Scientist: A lysine met by three acidic binder side chains marks this site on our target, the type II toxin-antitoxin system HicA family toxin from Piscirickettsia salmonis. The binder is a nanobody, numbered sequentially rather than by an antibody scheme.

The target sequence is: MWFLLLSDKLDYNINIVTELMPISGKSVIRQLEKYGWKHTRTSGSHHIMKKQGLPPISVPVHANRDLGRGILKKIEKATGVTFE

The starting nanobody is: QVQLVESGGGLVQAGGSLRLSCTASGRIDSDYAMAWFRQAPGKEREFLATVDLADGETYYMDSVKGRFTISRDKGKNTVYLQMDSLKPEDTAVYYCTASDLRTVFDYYWGQGTQVTVSS

Modelled complex:
């Protein structure tokens, strides 16, 4: 598991445990669907998610690649969903 | 880069109608969504309506559904908010926004236009 080999170089800060759990765009989409968001269309690598009463959001999907921390934080803020 | 200018705000009597316009400067294409928000004094900014420029889908906050209609001018960088059956509680500053859906929530905001509904 390559992540274990790289983890020796990572400083596990207990204050950012949630941010140390990598999550893919596909997983974010699945979790959003549980909270009432619908995948409506795709533009390039971005999947457009919509929910009644809220503006649309965009989730990048690049195979199984994990989302960057900044992007994940923006999606969490916009949707009110905490991803695990 | 996108700049947004709202217009059409003003004073109107309860039960009346008003049409807001928002013109974007800069490049807007079909990968954008545009939206209207409002903010009354002492309250948080609230979402009202949005249109996805790719598929024309519109979504509304429940409290304005049926009274407000978002639309766009095909071939132009302009969206409208038609507001009918206005109530004093609709008094607020109304903001236009634009978002490039190829990115994650890069919102452009206008300066706002005041709408005042008197009884």
């Amino acid at each position: 598991m390559w992540f274990l080999l790289l983890s020796d170089k990572l400083d596990y800060n207990i204050n950012i445990v949630t941010e140390l759990m990598p999550i893919s765009g596909k997983s974010v989409i699945r979790q959003l669907e549980k909270y009432g968001w619908k995948h409506t269309r795709t533009s390039g690598s971005h999947h457009i998610m919509k929910k009644q009463g809220l503006p649309p959001i965009s989730v990048p999907v690049h195979a199984n690649r994990d989302l960057g921390r900044g992007i994940l934080k923006k999606i969490e803020k916009a949707t009110g969903v905490t991803f695990e | 880069q996108v700049q947004l200018v709202e217009s059409g705000g003003g004073l109107v009597q309860a039960g009346g109608s008003l049409r807001l316009s928002c013109t974007a400067s800069g490049r807007i294409d079909s990968d954008y969504a545009m939206a209207w928000f409002r903010q009354a004094p002492g309250k948080e900014r609230e979402f009202l309506a949005t249109v996805d420029l790719a598929d024309g889908e519109t979504y509304y906050m429940d409290s304005v559904k049926g009274r407000f209609t978002i639309s766009r001018d095909k071939g132009k960088n302009t969206v409208y908010l038609q507001m009918d059956s206005l109530k004093p509680e609709d008094t607020a500053v109304y903001y236009c926004t634009a978002s490039d859906l190829r990115t994650v929530f890069d919102y452009y905001w206008g300066q706002g236009t005041q709408v005042t509904v008197s009884s």

Colleague: The structures and outcomes here are all computed, so experiments might show something different.

Scientist: The first step makes the binder replacements p.Glu57Asp, p.Val104Thr and p.Asp106Glu. Glu57 forms a salt bridge with target Lys50, Val104 rests against target Pro60, Ile71 and Lys74, and Asp106 has no steady partner. Does the modelled complex tighten or loosen?

Colleague: Neither; it is about the same, so the start remains the running best. Asp57 keeps the bridge and Glu106 stays free. Thr104 trades its packing for a hydrogen bond to target His46, perhaps an even exchange.

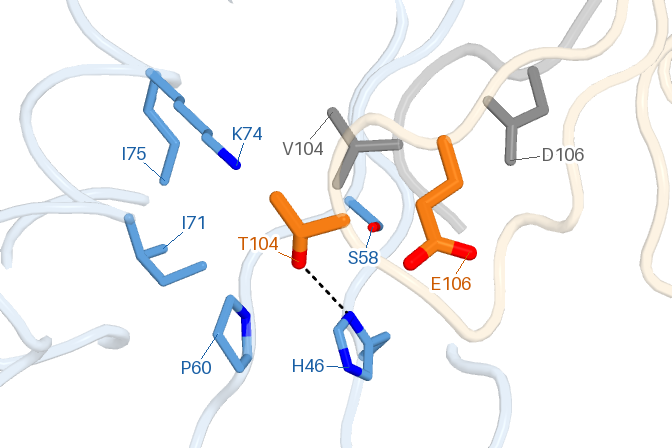
Binder p.Val104Thr and p.Asp106Glu, with old side chains gray, new ones orange, and target residues including His46, Pro60 and Lys74 blue. Each close-up shows one of several predicted models, with close polar atoms joined by dashes; only those that persist from model to model count as bonds in the text.

Scientist: In CDR2, Asp52 bridges to target Arg41 and Lys50, while in CDR3, Thr103 has a backbone hydrogen bond to target Ser58. Do p.Asp52Tyr and p.Thr103Ile strengthen the hold?

Colleague: No, predicted binding gets far weaker, with no reliable placement of the binder. Losing an acid between two positive charges is a plausible cause, though the replacements are not separated.

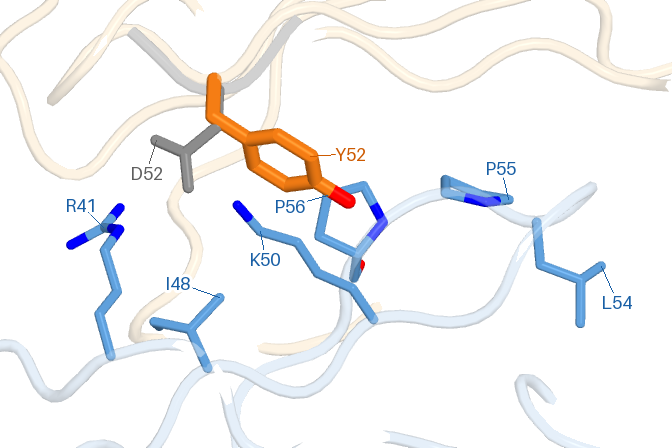
Binder p.Asp52Tyr, laid onto the earlier pose, with target Arg41, Ile48 and Lys50.

Scientist: Binder Tyr59 lies against target Lys50, Lys51 and Gln52. What does p.Tyr59Trp do to the interaction?

Colleague: It loosens the predicted interaction. Trp59 keeps target Lys50 and Gln52 but loses Lys51. Binder Ala33 and Leu101 also leave target Pro56, and Val104 leaves target Ile71, so the larger ring may shift the whole binder.

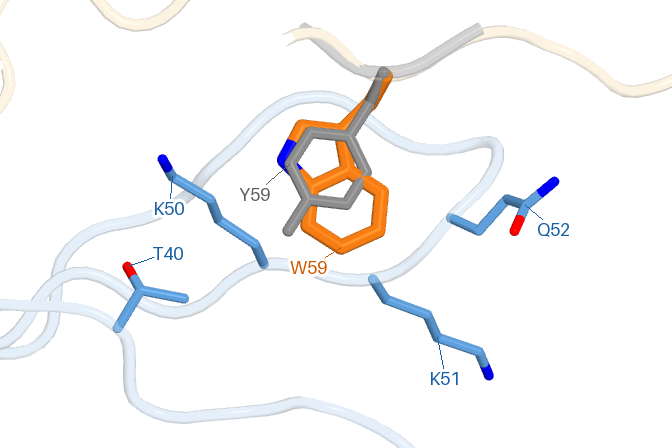
Binder p.Tyr59Trp beside target Lys50, Lys51 and Gln52.

Scientist: Binder Ala54 touches target Arg41, and Phe105 sits against target Ile57, Ile75 and Ala78. Do p.Ala54Ile and p.Phe105Leu tighten or loosen the complex?

Colleague: They tighten the modelled complex, and both enter the running best. Ile54 still meets Arg41, while Leu105 contacts target Ile57, Lys74 and Ala78. Isoleucine may cover more of the arginine's hydrocarbon stem, or leucine may fit better against the helix.

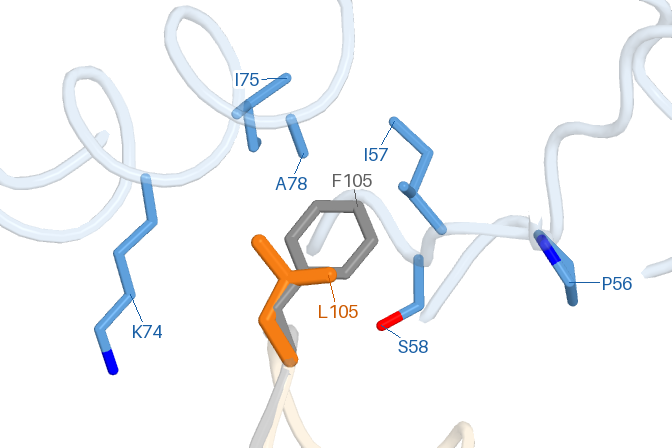
Binder p.Phe105Leu among target Ile57, Lys74, Ile75 and Ala78.

Scientist: Binder Ile54 now leans on target Arg41, and Tyr107 grazes target Pro55 and Pro56. Do p.Ile54Trp and p.Tyr107Leu strengthen binding?

Colleague: No, it is predicted to weaken. Trp54 stays against Arg41, but Leu107 has no lasting contact, and binder Asp31 loses a salt bridge to that arginine. The bulky indole may disturb its position.

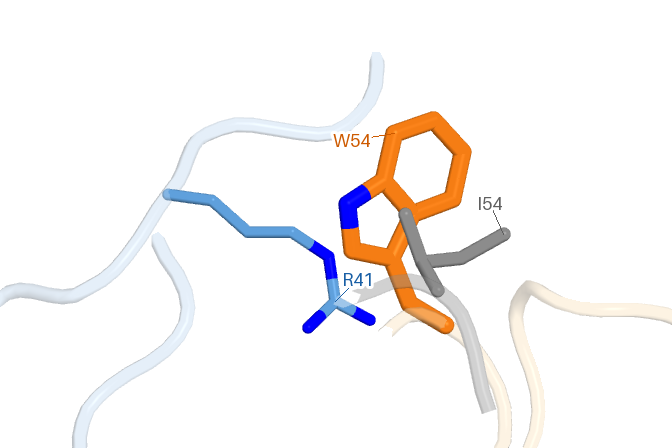
Binder p.Ile54Trp next to target Arg41.

Scientist: Take p.Asp52Ser, p.Glu57Asp and p.Leu105Tyr. Asp52 pairs with target Arg41 and Lys50, Glu57 with target Lys38 and Lys50, and Leu105 touches target Ile57, Lys74 and Ala78. What happens to the interaction?

Colleague: It loosens greatly in the prediction, leaving no trustworthy pose. Asp57 is tolerated in the first step, so suspicion falls on the lost charge at 52 or the large, polar ring at 105.

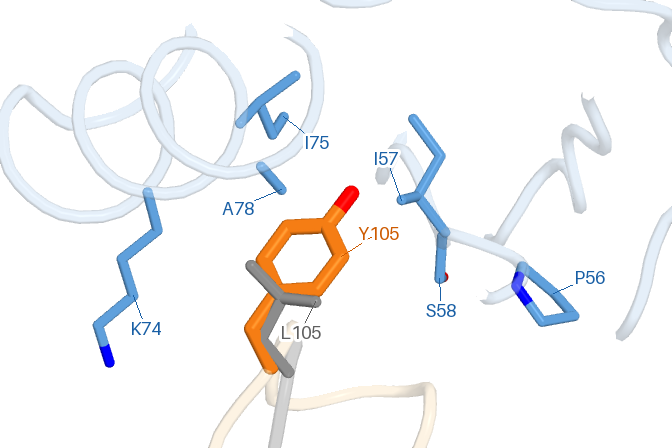
Binder p.Leu105Tyr with target Ile57, Lys74 and Ala78.

Scientist: Binder Tyr59 still lies along target Lys50, Lys51 and Gln52. Does p.Tyr59Glu tighten or loosen the complex?

Colleague: Neither; modelled binding is about level, and tyrosine stays. Glu59 touches target Gln52 and Gly53, hydrogen bonding to the latter's backbone. Binder Val104 gains a backbone hydrogen bond to target Lys74 as binder Tyr60 loses one to Gln52, so gains and losses may cancel.

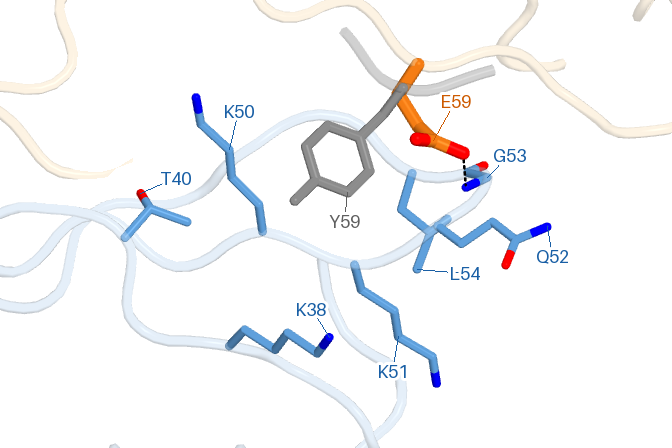
Binder p.Tyr59Glu near target Lys50, Gln52 and Gly53.

Scientist: Binder Leu101 contacts target Ile48 and Pro56, with a backbone hydrogen bond to Ser58. Val104 nestles against target Pro60, Ile71 and Ile75. Do p.Leu101Thr and p.Val104Ile strengthen the hold?

Colleague: No, computed binding is much weaker, and the pose is too uncertain to read. Threonine may be too short and polar for its hydrophobic patch, or isoleucine may crowd the helix.

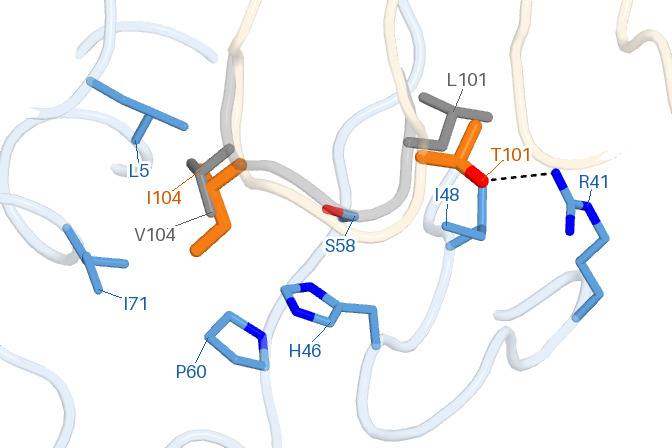
Binder p.Leu101Thr and p.Val104Ile with target Ile48, Ser58, Pro60 and Ile71.

Scientist: Binder Asp55 bridges to target Arg41 and Lys50, and Arg102 makes a backbone hydrogen bond to target His46. Tell me what p.Asp55Tyr and p.Arg102Lys do.

Colleague: They sharply loosen the predicted interaction, and no dependable arrangement emerges. Lysine preserves the charge at 102, making the missing acid the likelier, though unproven, cause.

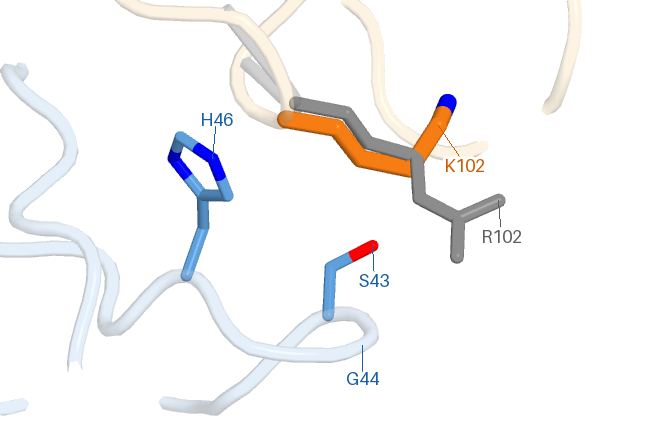
Binder p.Arg102Lys, superimposed on the earlier pose, with target Ser43, Gly44 and His46.

Scientist: Consider p.Glu57Asp, p.Tyr59Ala and p.Asp106Glu. Glu57 pairs with target Lys38 and Lys50, Tyr59 covers target Lys50 through Gln52, and Asp106 brushes target Lys74. Is the complex tighter or looser?

Colleague: The modelled complex is tighter, and all three join the running best. Asp57 bridges to Lys50 and lies against it, Ala59 touches Gln52, and Glu106 still only brushes Lys74. Binder Tyr60 loses its backbone bond to Gln52. These contacts do not readily explain the gain.

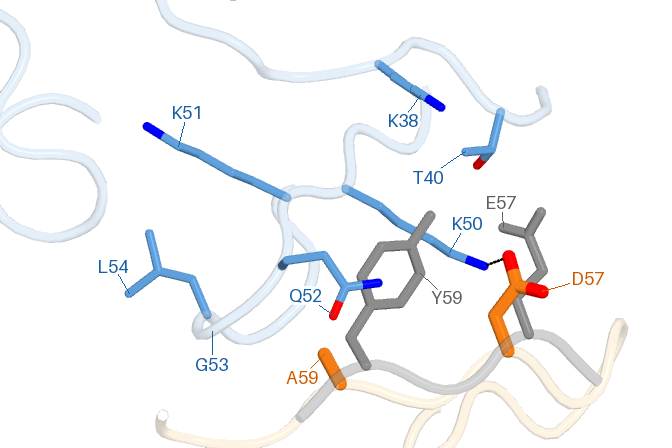
Binder p.Tyr59Ala and p.Glu57Asp with target Lys38, Lys50 and Gln52.

Scientist: In CDR1, Asp31 bridges to target Arg41 and both touches and hydrogen bonds to target Ser43. Does p.Asp31Leu strengthen binding?

Colleague: No, predicted binding gets weaker. Leu31 finds no stable partner. Binder Leu101 loses target Ile48, Pro56 and Ser58, while binder Tyr32 moves onto target Ile48, Pro56 and Ile57. The aspartate's polar bonds probably help keep the loops in register.

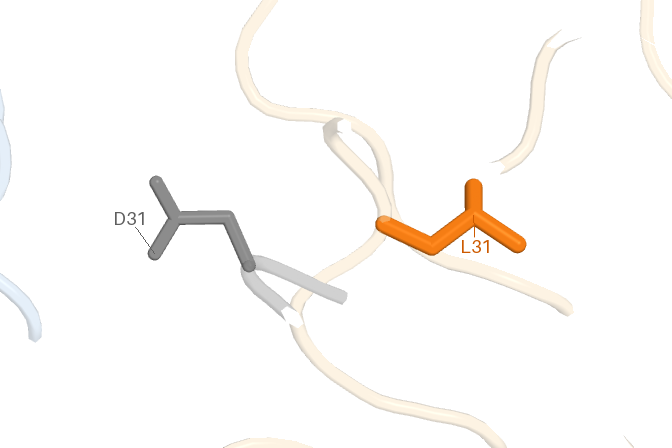
Binder p.Asp31Leu, with the old binder laid onto the new pose and no target residue near enough to draw.

Scientist: Binder Thr50 rests on target Pro56, Asp52 pairs with target Arg41 and Lys50, and Tyr107 skims target Pro55. What do p.Thr50Phe, p.Asp52Tyr and p.Tyr107His do to the interaction?

Colleague: They loosen it severely in the model, with no credible pose to inspect. Removing the acid at 52 may again be responsible, although the added rings could also cause crowding.

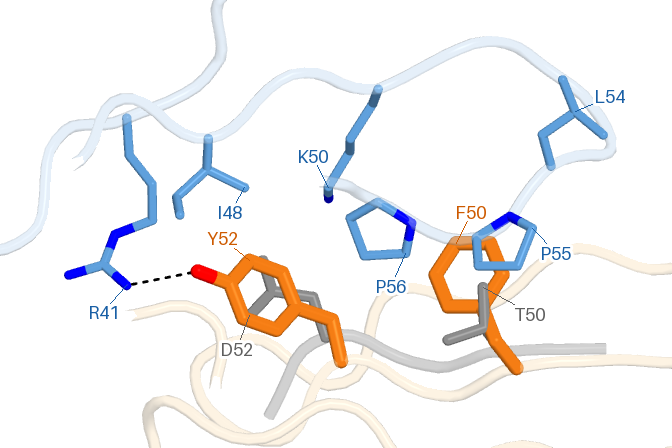
Binder p.Asp52Tyr and p.Thr50Phe with target Arg41, Lys50 and Pro56.

Scientist: Next come p.Asp31His, p.Asp52Trp and p.Ala59Lys. Asp31 engages target Arg41 and Ser43, Asp52 target Arg41 and Lys50, and Ala59 target Gln52. Does the complex tighten or loosen?

Colleague: It is predicted to loosen greatly, and the binder's position is unresolved. Removing two acids and adding a lysine probably suits this positively charged surface poorly.

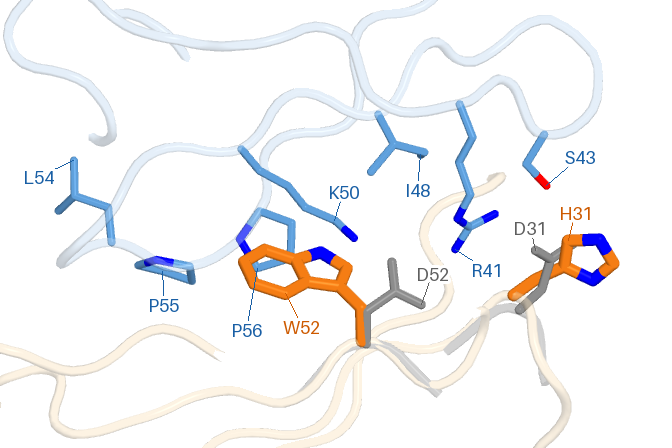
Binder p.Asp52Trp and p.Asp31His, placed on the earlier pose, with target Arg41, Ser43 and Lys50.

Scientist: Binder Ile54 contacts target Arg41, and Leu105 contacts target Ile57, Lys74 and Ala78. Do p.Ile54Ser and p.Leu105Phe strengthen the hold?

Colleague: No, the computed hold weakens. Ser54 still touches Arg41, but Phe105 makes no steady contact, and binder Val104 loses target Ile75. Phenylalanine does make contacts in the starting design, so its fit may depend on its surroundings, and serine may share the blame.

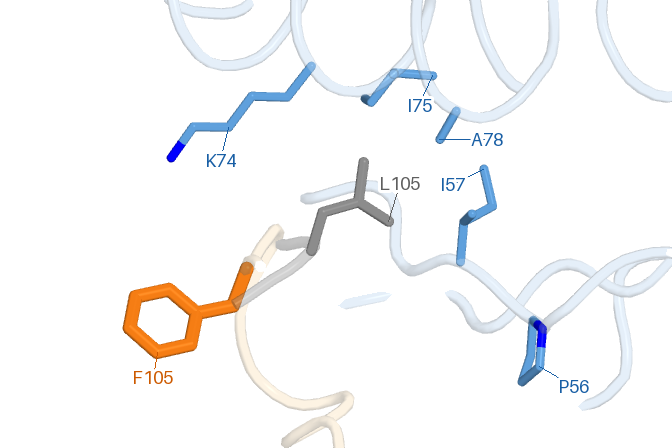
Binder p.Leu105Phe with target Ile57, Lys74, Ile75 and Ala78.

Scientist: Binder Leu101 touches target Ile48 and Pro56 and, like Thr103, has a backbone bond to target Ser58. Leu105 meets target Ile57, Lys74 and Ala78. What do p.Leu101Phe, p.Thr103Leu and p.Leu105Gln do?

Colleague: Nothing notable; the predicted interaction holds, and the running best is unchanged. All those contacts persist, and Phe101 adds a backbone hydrogen bond to target His46. Backbone bonds can survive a change of side chain, and the new residues at 101 and 105 seem large enough to preserve the packing.

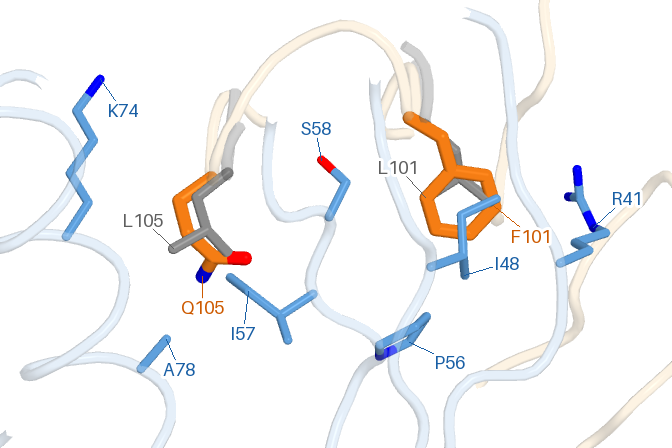
Binder p.Leu101Phe and p.Leu105Gln with target Ile48, Pro56, Ile57 and Lys74.

Scientist: Binder Ser99 has no steady contact with the target. Does p.Ser99Gln tighten or loosen the complex?

Colleague: It tightens the modelled complex and is kept. Gln99 hydrogen bonds to the backbone of target Pro56, and binder Ala33 settles against that proline. The longer side chain probably spans a gap that serine cannot.

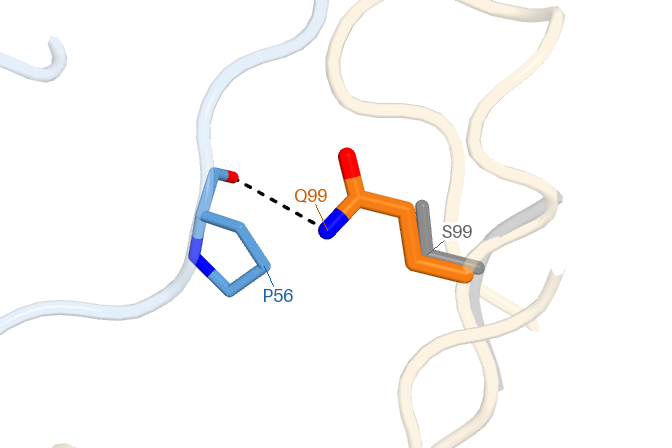
Binder p.Ser99Gln beside target Pro56.

Scientist: Which design is best overall?

Colleague: The one carrying p.Ala54Ile, p.Glu57Asp, p.Tyr59Ala, p.Ser99Gln, p.Phe105Leu and p.Asp106Glu. It is predicted to be far better than the start, with moderate confidence in its interface.

Its sequence is: QVQLVESGGGLVQAGGSLRLSCTASGRIDSDYAMAWFRQAPGKEREFLATVDLIDGDTAYMDSVKGRFTISRDKGKNTVYLQMDSLKPEDTAVYYCTAQDLRTVLEYYWGQGTQVTVSS

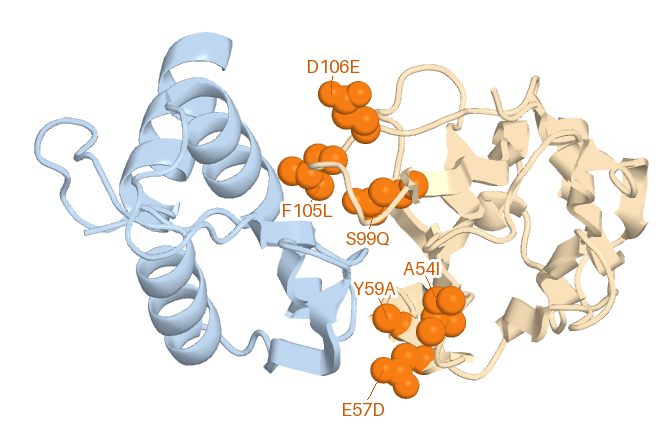
The whole final complex, with the target pale blue, the binder pale orange, and side chains that differ from the start as orange spheres.

Scientist: What does this target want from a binder?

Colleague: The predictions favor acids at binder positions 31, 52, 55 and 57, gathered around target Arg41 and Lys50. Only Asp31 has its loss tested alone, but every combination removing Asp52 or Asp55 fares far worse. In the final model, binder Glu106 adds a salt bridge to target Lys74.

They also favor hydrophobic packing. Binder Phe47 covers target Gly53 through Pro55, leucine or phenylalanine at 101 covers target Ile48 and Pro56, and Val104 and Leu105 meet the target helix. Binder Ile54 and Leu105 are favored as a pair, though glutamine at 105 is tolerated in one combination. Backbone bonds from binder positions 101 to 103 hold CDR3 against target His46 and Ser58, while glutamine at 99 reaches the backbone of target Pro56.

Binder position 59 accepts alanine, glutamate or tyrosine, but the predictions argue against tryptophan there. They also suggest caution with tryptophan or serine at 54 and with threonine at 101 alongside isoleucine at 104, all seen only in combinations. Above all, they disfavor giving up the acids that face the target's Arg41 and Lys50.